# Antibody substitutions against a DUF3143 protein

The target is a bacterial DUF3143 domain-containing protein.

Target sequence: MAALPPESTPLNQHSLPALEAWLQQLGAVRMDDTPCQWMLERSEWRALLLLEREDLKVIWHPGSLEAMVQCSLPYGLSRADVEAAIQAGP

Starting Fv, with heavy (HC) and light (LC) chains each numbered sequentially: VH: QVQLQQSGPRLVRPSQTLSLTCAISGDSVSNSFRDWNWIRQSPSRGLEWLGYTFYFSKWKNDYAVSVKSRITVNPDTSRNQFTLQLNSVTPEDTALYYCARSSIILIFEYWGQGTLVTVSS VL: QSALTQPASVSGSPGQSITISCTGTSSNIGGNDFVSWYQQHPDKAPKVLLYYVNKRASGVSSRFSGSKSGNTASLTISGLQAEDQADYHCSSITSNNQWVFGGGTKLTVL

Computed backbone of the complex, before any changes:
């Protein structure tokens, strides 16, 4: 139950444990054999969240019939902005 | 450790339905972070993805355009397996068929042993 | 004919480096970074080597590396060894969510 920084805080000012706690709070599940890869489900899509060196990369898989969409979210963005971008979907 | 074990007939006559089964150990077919695929390989076309099933709120499928009018991939949660049905086969469907597990992360990490299916009279 | 073009064969001597190309279009290789490489020995299922252009799968030697420029992805094998003799397949995803493979490259180690 780690306390998170305020949501206006840039991601690059989060410790790794804080980033992991935030992803778990968002509902993401870490992949068994890849510590920097997380999966997130929503009603209309599944997403892979990759913790890269400079960016959080998001890869959305929208059900059937639509192309996969990806974006890179620099860690200089606030947690609130990154979360809104992830939740908006593809 | 994840293992995929294939079974099914190796000879199918033209116009009939090809049916194969893939049994899963070390994972669950209903794991919502995994996709359950069929891929075939022939000398003329190489590796060819056919389609998958996955659980996301409900069971869903996606299929290769080239076969989507003839293919069905179904889960069987009680036996922890999934099946391929390919209708109206022709000799051009002769191939080595594989089942494979992937996730939405884009790789086929675990493969079955392969089943060579011949379509001929 | 495959959606992705690979040379049919390449060869090299032990200790050399070789590169296998995989050329697609802007709707697959050129449009995203979902490029994977598989190694396949005779009578065996393919085994993933690289994914996301250049990330090595678990247990894969650092002798295997990958890159992409425009519509062409490349697999490089350095310090070539006899056990590298196999077929190599590239893979990508199209803009309409279709998995596509190259035709395969047979690597012969001389």
């Amino acid at each position: 139950m780690a306390a998170l920084p305020p949501e206006s805080t840039p991601l690059n000012q989060h410790s790794l444990p804080a980033l992991e706690a935030w992803l778990q709070q968002l509902g993401a599940v870490r992949m068994d054999d890849t510590p920097c890869q997380w999966m997130l489900e929503r009603s209309e899509w599944r997403a892979l969240l990759l913790l890269e060196r400079e960016d959080l990369k998001v890869i959305w898989h929208p059900g059937s019939l639509e192309a996969m969409v990806q974006c890179s979210l620099p860690y200089g963005l606030s947690r609130a902005d990154v979360e809104a971008a992830i939740q908006a979907g593809p | 450790q994840v293992q995929l074990q294939q079974s099914g007939p190796r000879l199918v006559r033209p116009s009939q339905t090809l049916s194969l089964t893939c049994a899963i150990s070390g994972d669950s077919v209903s794991n919502s972070f995994r996709d359950w695929n069929w891929i075939r390989q022939s000398p003329s076309r190489g590796l060819e993805w056919l389609g998958y099933t996955f659980y996301f709120s409900k069971w869903k499928n996606d299929y290769a355009v080239s076969v989507k009018s003839r293919i069905t991939v179904n889960p069987d949660t009680s036996r922890n397996q999934f099946t391929l049905q390919l209708n109206s086969v022709t000799p051009e469907d002769t191939a080595l068929y594989y089942c494979a597990r992937s996730s939405i992360i884009l790789i086929f990490e675990y493969w079955g042993q392969g089943t060579l299916v011949t379509v001929s009279s | 004919q495959s959606a992705l073009t690979q040379p049919a064969s390449v060869s090299g001597s032990p200790g050399q480096s070789i590169t296998i190309s995989c050329t697609g279009t802007s709707s697959n290789i050129g449009g995203n970074d979902f490029v994977s490489w598989y190694q396949q020995h005779p009578d065996k299922a393919p085994k993933v080597l690289l994914y996301y252009v250049n990330k090595r799968a678990s247990g894969v030697s650092s002798r295997f590396s990958g890159s992409k420029s425009g519509n062409t992805a490349s697999l490089t094998i350095s310090g070539l060894q006899a056990e590298d003799q196999a077929d190599y397949h590239c893979s990508s995803i199209t803009s309409n969510n279709q998995w596509v493979f190259g035709g395969g490259t047979k690597l012969t180690v001389l």

All structures and binding effects here are computed, and none is measured in a laboratory.

## The heavy-chain loops and the rim

The first mutant combines HC F56L and L106I. Phe56, in CDR-H2, lies along target Glu41 through Arg46, and Leu106, in CDR-H3, rests on target Met68. Versus the starting design, the pair is predicted to bind far better, and it becomes the template, the best design so far and the base for further substitutions.

Leu56 covers target Glu41, Glu44 and Trp45, while Ile106 only grazes target Met31. New hydrogen bonds join HC Ser57 to the backbone of target Ser43 and the backbone of HC Arg34 to target Arg46. The smaller leucine may let its loop settle closer, but neither substitution can be credited alone.

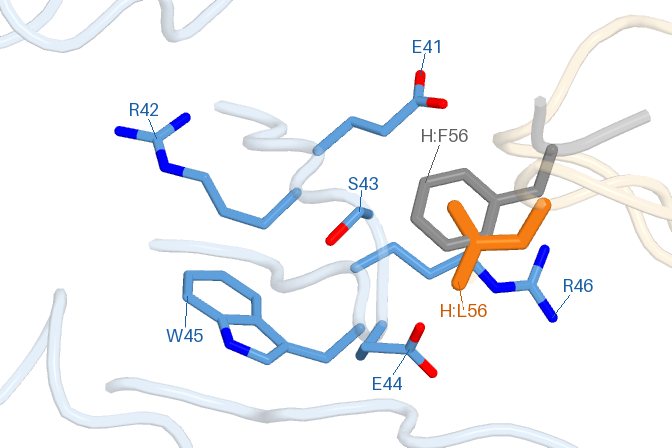
HC F56L, old side chain gray and new orange, beside target Glu41 through Arg46 in blue. In every panel, a dashed line is a polar contact in that particular model; the discussion ignores those that don't recur across predictions.

HC R34I and D35W alter CDR-H1 together. Besides the backbone bond from Arg34, target Arg46 receives a salt bridge from Asp35, which also hydrogen-bonds to target His61. This mutant's predicted binding falls far below the template's. No reliable pose emerges, though replacing an arginine's charge partner with a bulky ring is a plausible cause.

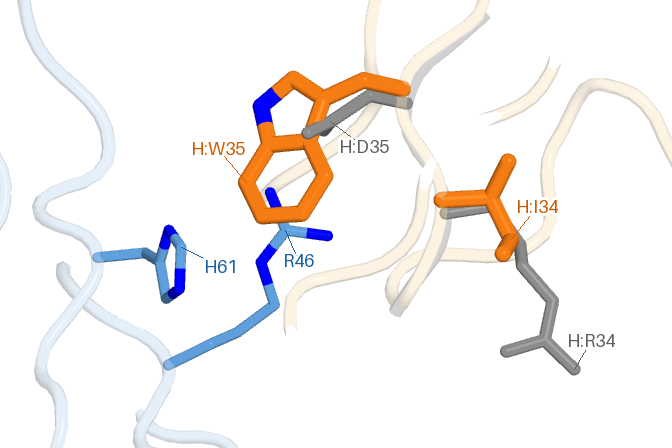
HC R34I and D35W with target Arg46 and His61.

LC S95V changes a CDR-L3 serine that brushes target Ala67. With it in place, the binder is expected to match the template. Valine makes the same marginal contact, suggesting that polarity matters little here. Serine stays.

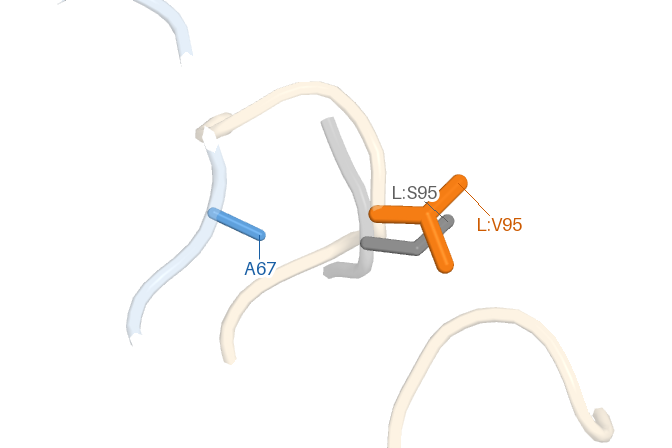
LC S95V beside target Ala67.

HC K60H replaces a CDR-H2 lysine that just reaches target Glu44 and Ser64. The computed outcome against the template is a gain, and K60H is carried forward. Histidine lies against target Ser64, HC Phe54 meets target His61, and HC Asp62 hydrogen-bonds to the backbone of target Leu65. A compact ring may seat this edge better than a flexible chain.

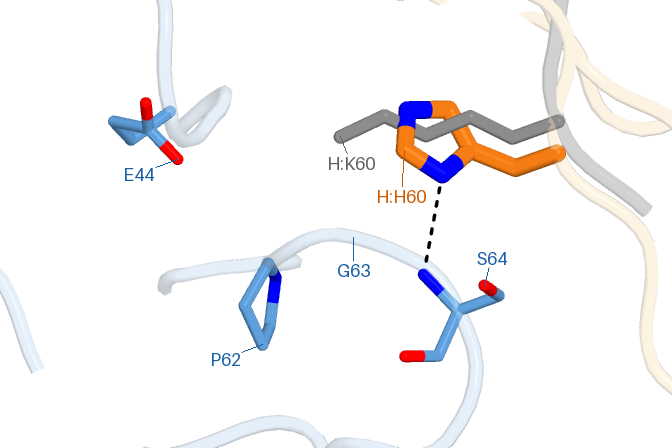
HC K60H with target Glu44, Pro62, Gly63 and Ser64.

## Around target Met31 and the central strands

HC R34Y changes the arginine whose backbone bonds to target Arg46. Versus the template, it is predicted to bind equally well, and Arg34 stays. Tyrosine packs against target Met31, but the backbone bond goes, as do the contacts of HC Phe33 with target Leu40 and Glu41. These changes appear to cancel.

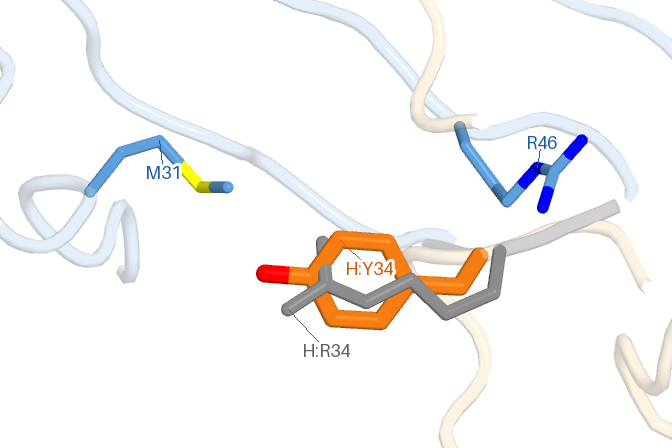
HC R34Y with target Met31 and Arg46.

HC I104T replaces a CDR-H3 isoleucine that sits on target Ala47 and Leu48. Its modelled binding underperforms the template's. Threonine contacts target Met39 and Arg46 instead. A shorter, polar side chain probably covers the hydrophobic patch less well.

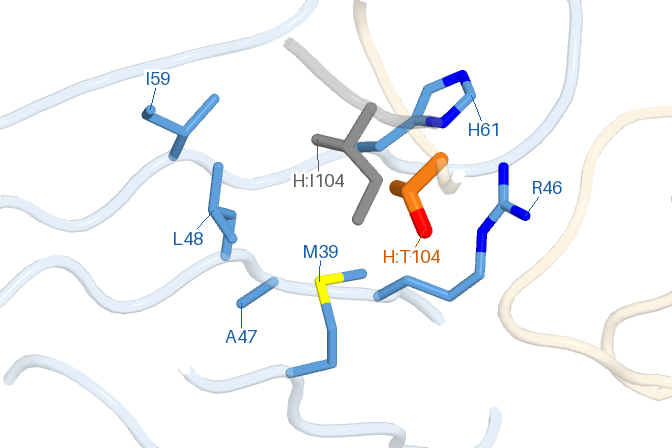
HC I104T among target Met39, Arg46, Ala47 and Leu48.

HC I107K puts a charge where isoleucine has no lasting contact with the target. With it in place, the binder is predicted to outperform the template, and K107 is retained. Lysine forms a salt bridge with target Asp32, so its reach and charge seem to put an idle position to work.

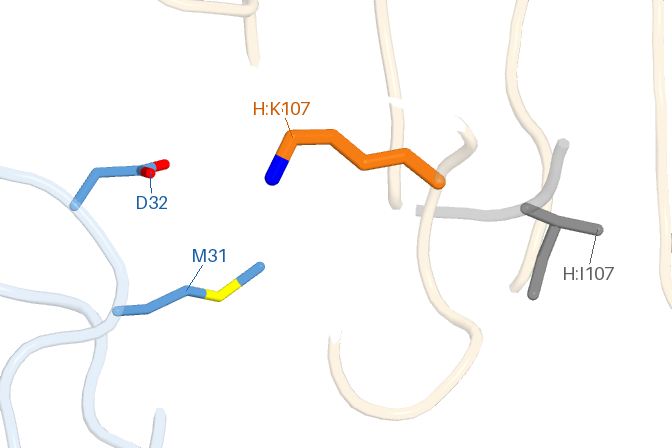
HC I107K with target Met31 and Asp32.

LC D33G removes a CDR-L1 side chain that skims target Gln70. Compared with the template, the predicted outcome is a wash, and aspartate stays. Glycine makes no stable contact, but the backbone of neighboring LC Asn32 now hydrogen-bonds to that glutamine, perhaps offsetting a small loss.

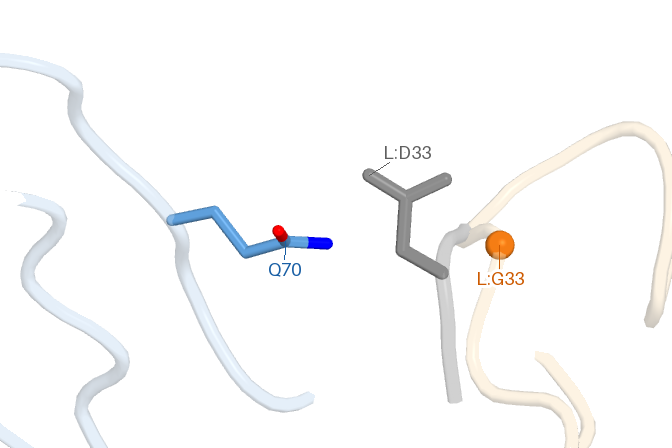
LC D33G beside target Gln70.

HC I105K replaces an isoleucine lying against target His61 and Met68. It is expected to bind as well as the template and is not adopted. Lysine keeps both contacts, presumably through its hydrocarbon stem. The salt bridge from HC Lys107 to target Asp32 disappears, a caution against reading an outcome from any single contact.

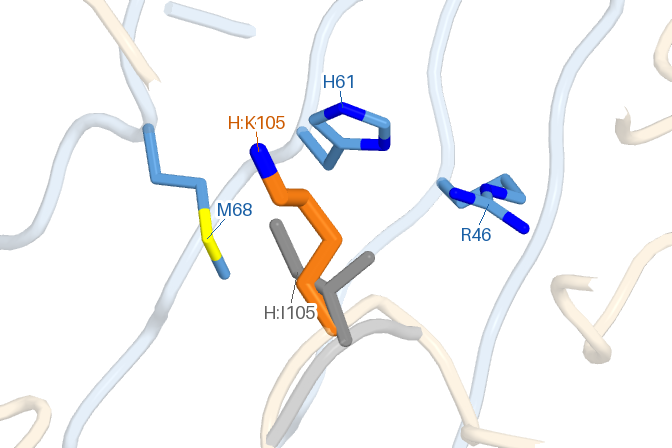
HC I105K with target Arg46, His61 and Met68.

## Around target Glu41 and Arg46

HC D35E lengthens the acid paired with target Arg46. The mutant's computed binding parallels the template's, and Asp35 stays. Glutamate preserves the salt bridge, suggesting that charge matters more here than exact length.

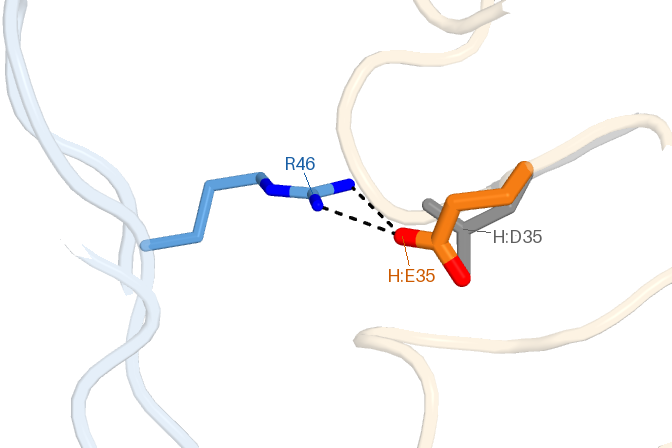
HC D35E beside target Arg46.

HC S32D replaces a CDR-H1 serine that hydrogen-bonds to target Glu41 and, through its backbone, to target Arg46. With aspartate in place, predicted binding is far weaker than the template's. Both bonds vanish, and the new carboxylate presses against target Glu41. Exchanging a hydrogen-bond donor for a like charge probably turns attraction into repulsion.

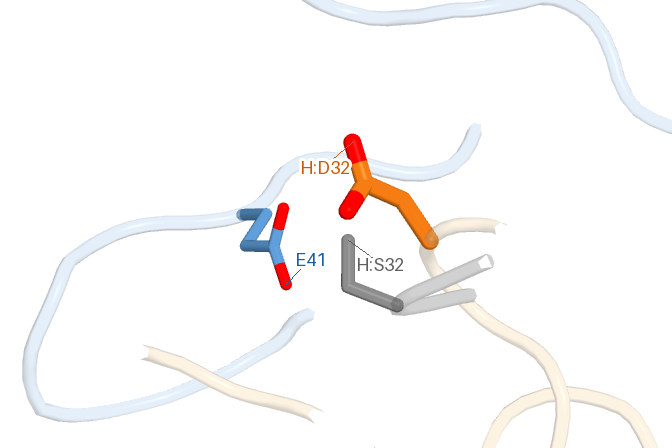
HC S32D beside target Glu41.

HC F54L and L56F swap two CDR-H2 side chains. Phe54 rests on target Arg46 and His61, while Leu56 now spans target Glu41 and Ser43 through Arg46. The modelled outcome relative to the template is a large loss.

Leu54 hardly reaches the ring's former partners. Phe56 still packs broadly, but HC Ser57 loses its hydrogen bond and HC Lys107 its salt bridge. Position 54 may need a flat ring and position 56 less bulk, though this pair cannot separate the two effects.

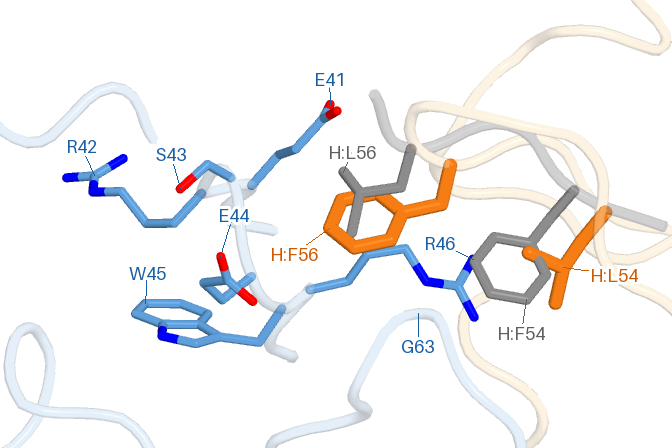
HC F54L and L56F with target Glu41 through Arg46 and Gly63.

HC S32G and LC K55G remove the hydroxyl bonded to target Glu41 and the CDR-L2 charge paired with target Glu52. Versus the template, the mutant is predicted to bind worse. HC Gly32 keeps only the backbone bond to target Arg46, and LC Gly55 has no consistent contact. Either missing interaction, or both, could be responsible.

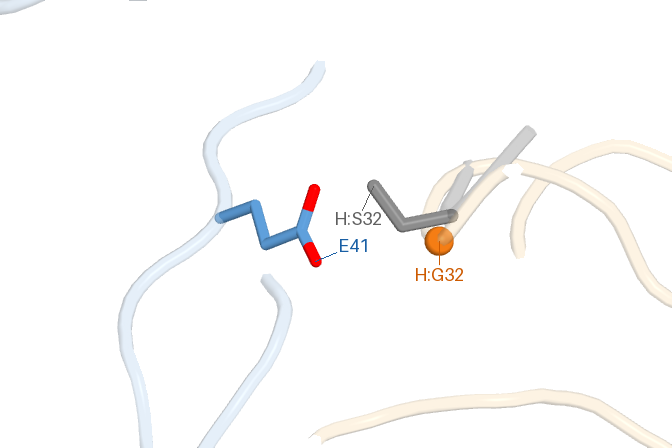
HC S32G beside target Glu41.

HC R34N shortens an arginine that, in the present template, lightly contacts target Met31, Met39 and Arg46. Its computed binding underperforms the template's. Asparagine grazes only target Arg46, and the HC Lys107 salt bridge is lost. Since tyrosine is tolerated, size may count for more than charge, although such faint contacts explain little.

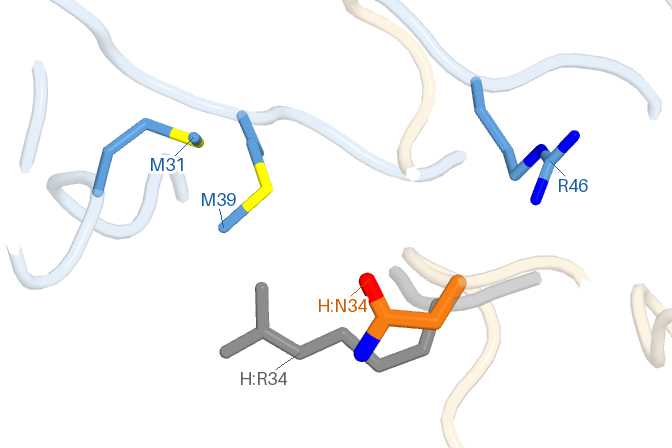
HC R34N with target Met31, Met39 and Arg46.

## The light-chain framework, CDR-H2 and CDR-H3

LC Y51E replaces a framework tyrosine that both packs against and hydrogen-bonds to target Gln37. With it in place, the binder is expected to underperform the template. Glutamate scarcely reaches that glutamine, and LC Tyr52 loses contact with target Ile59 and Gln70. New bonds elsewhere, including a salt bridge from LC Asp33 to target Lys57, apparently cannot make up for the ring.

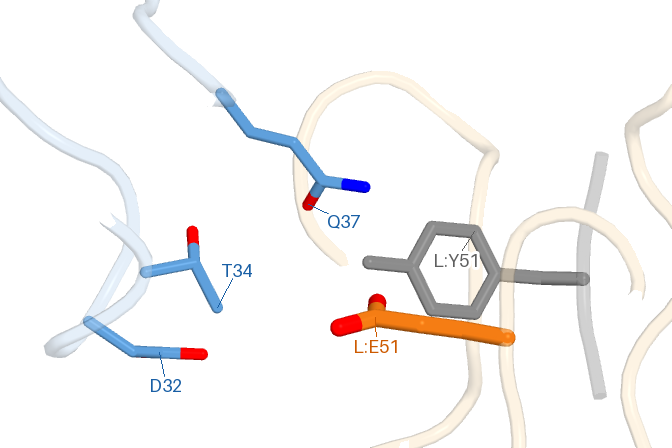
LC Y51E with target Asp32, Thr34 and Gln37.

HC N61Q extends an asparagine at the fringe of target Ser64. Against the template, the predicted outcome is a wash, and Asn61 stays. Glutamine remains just as peripheral, which may explain the tolerance, although HC His60 gains a hydrogen bond to that serine.

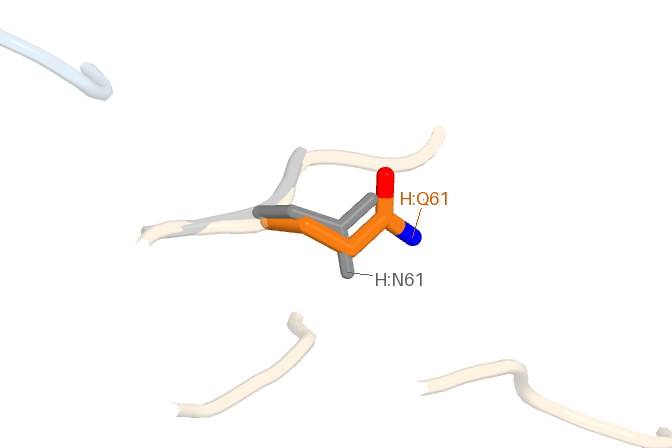
HC N61Q, with no target residue near enough to draw.

HC L56V shortens the leucine lying along target Glu41 and Ser43 through Arg46. Versus the template, it is modelled as binding worse. Valine retains only target Arg46, and the HC Lys107 salt bridge also goes. Valine seems too short to cover this stretch.

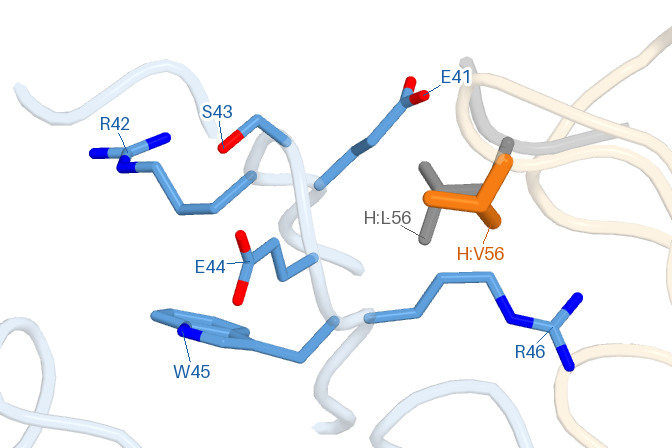
HC L56V beside target Glu41 through Arg46.

HC L56F and I104L change that same leucine and the isoleucine now covering target Met39 and Arg46 through Leu48. This mutant's predicted binding falls far short of the template's. Leu104 keeps the same partners, but Phe56 loses target Ser43, as does HC Ser57, and HC Phe54 leaves target His61. The Ser57 bond is missing in both mutants that restore Phe56, hinting that the ring displaces the loop. Neither isolates it, however, and altered branching at position 104 may contribute.

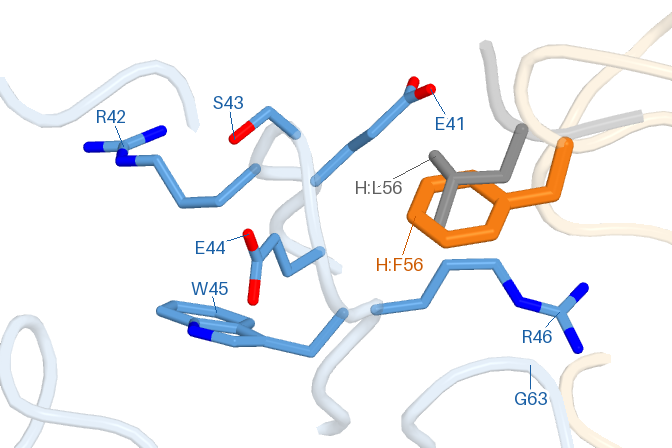
HC L56F with target Glu41 through Arg46 and Gly63.

## The whole interface

The best design carries HC F56L, K60H, L106I and I107K, and is predicted to bind far better than the start, with a confidently modelled interface.

Final sequence: VH: QVQLQQSGPRLVRPSQTLSLTCAISGDSVSNSFRDWNWIRQSPSRGLEWLGYTFYLSKWHNDYAVSVKSRITVNPDTSRNQFTLQLNSVTPEDTALYYCARSSIIIKFEYWGQGTLVTVSS VL: QSALTQPASVSGSPGQSITISCTGTSSNIGGNDFVSWYQQHPDKAPKVLLYYVNKRASGVSSRFSGSKSGNTASLTISGLQAEDQADYHCSSITSNNQWVFGGGTKLTVL

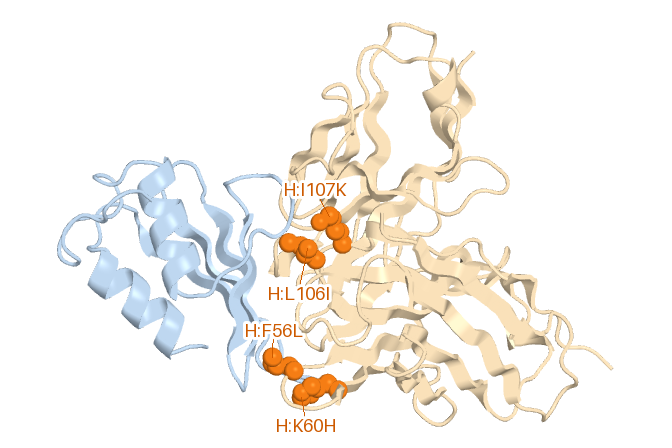
The final complex, target pale blue and binder pale orange, with side chains that differ from the start as orange spheres.

The predictions favor a binder that closely surrounds target Glu41 and Arg46. That means a small hydrogen-bond donor at HC 32, an acid of either length at HC 35, probably an aromatic ring at HC 54, and a medium-sized leucine at HC 56. Nearby, isoleucine at HC 104 suits the hydrophobic patch at target Ala47 and Leu48.

Farther out, they favor histidine at HC 60 against target Ser64, lysine at HC 107 near target Asp32, tyrosine at LC 51 on target Gln37, and possibly lysine at LC 55 opposite target Glu52. HC 61, HC 105, LC 33 and LC 95 tolerate the substitutions tried.

The predictions disfavor an acid at HC 32 or LC 51, a small polar residue at HC 34 or 104, and valine at HC 56. Tryptophan at HC 35 and phenylalanine at HC 56 also look best avoided, though that evidence comes only from paired substitutions.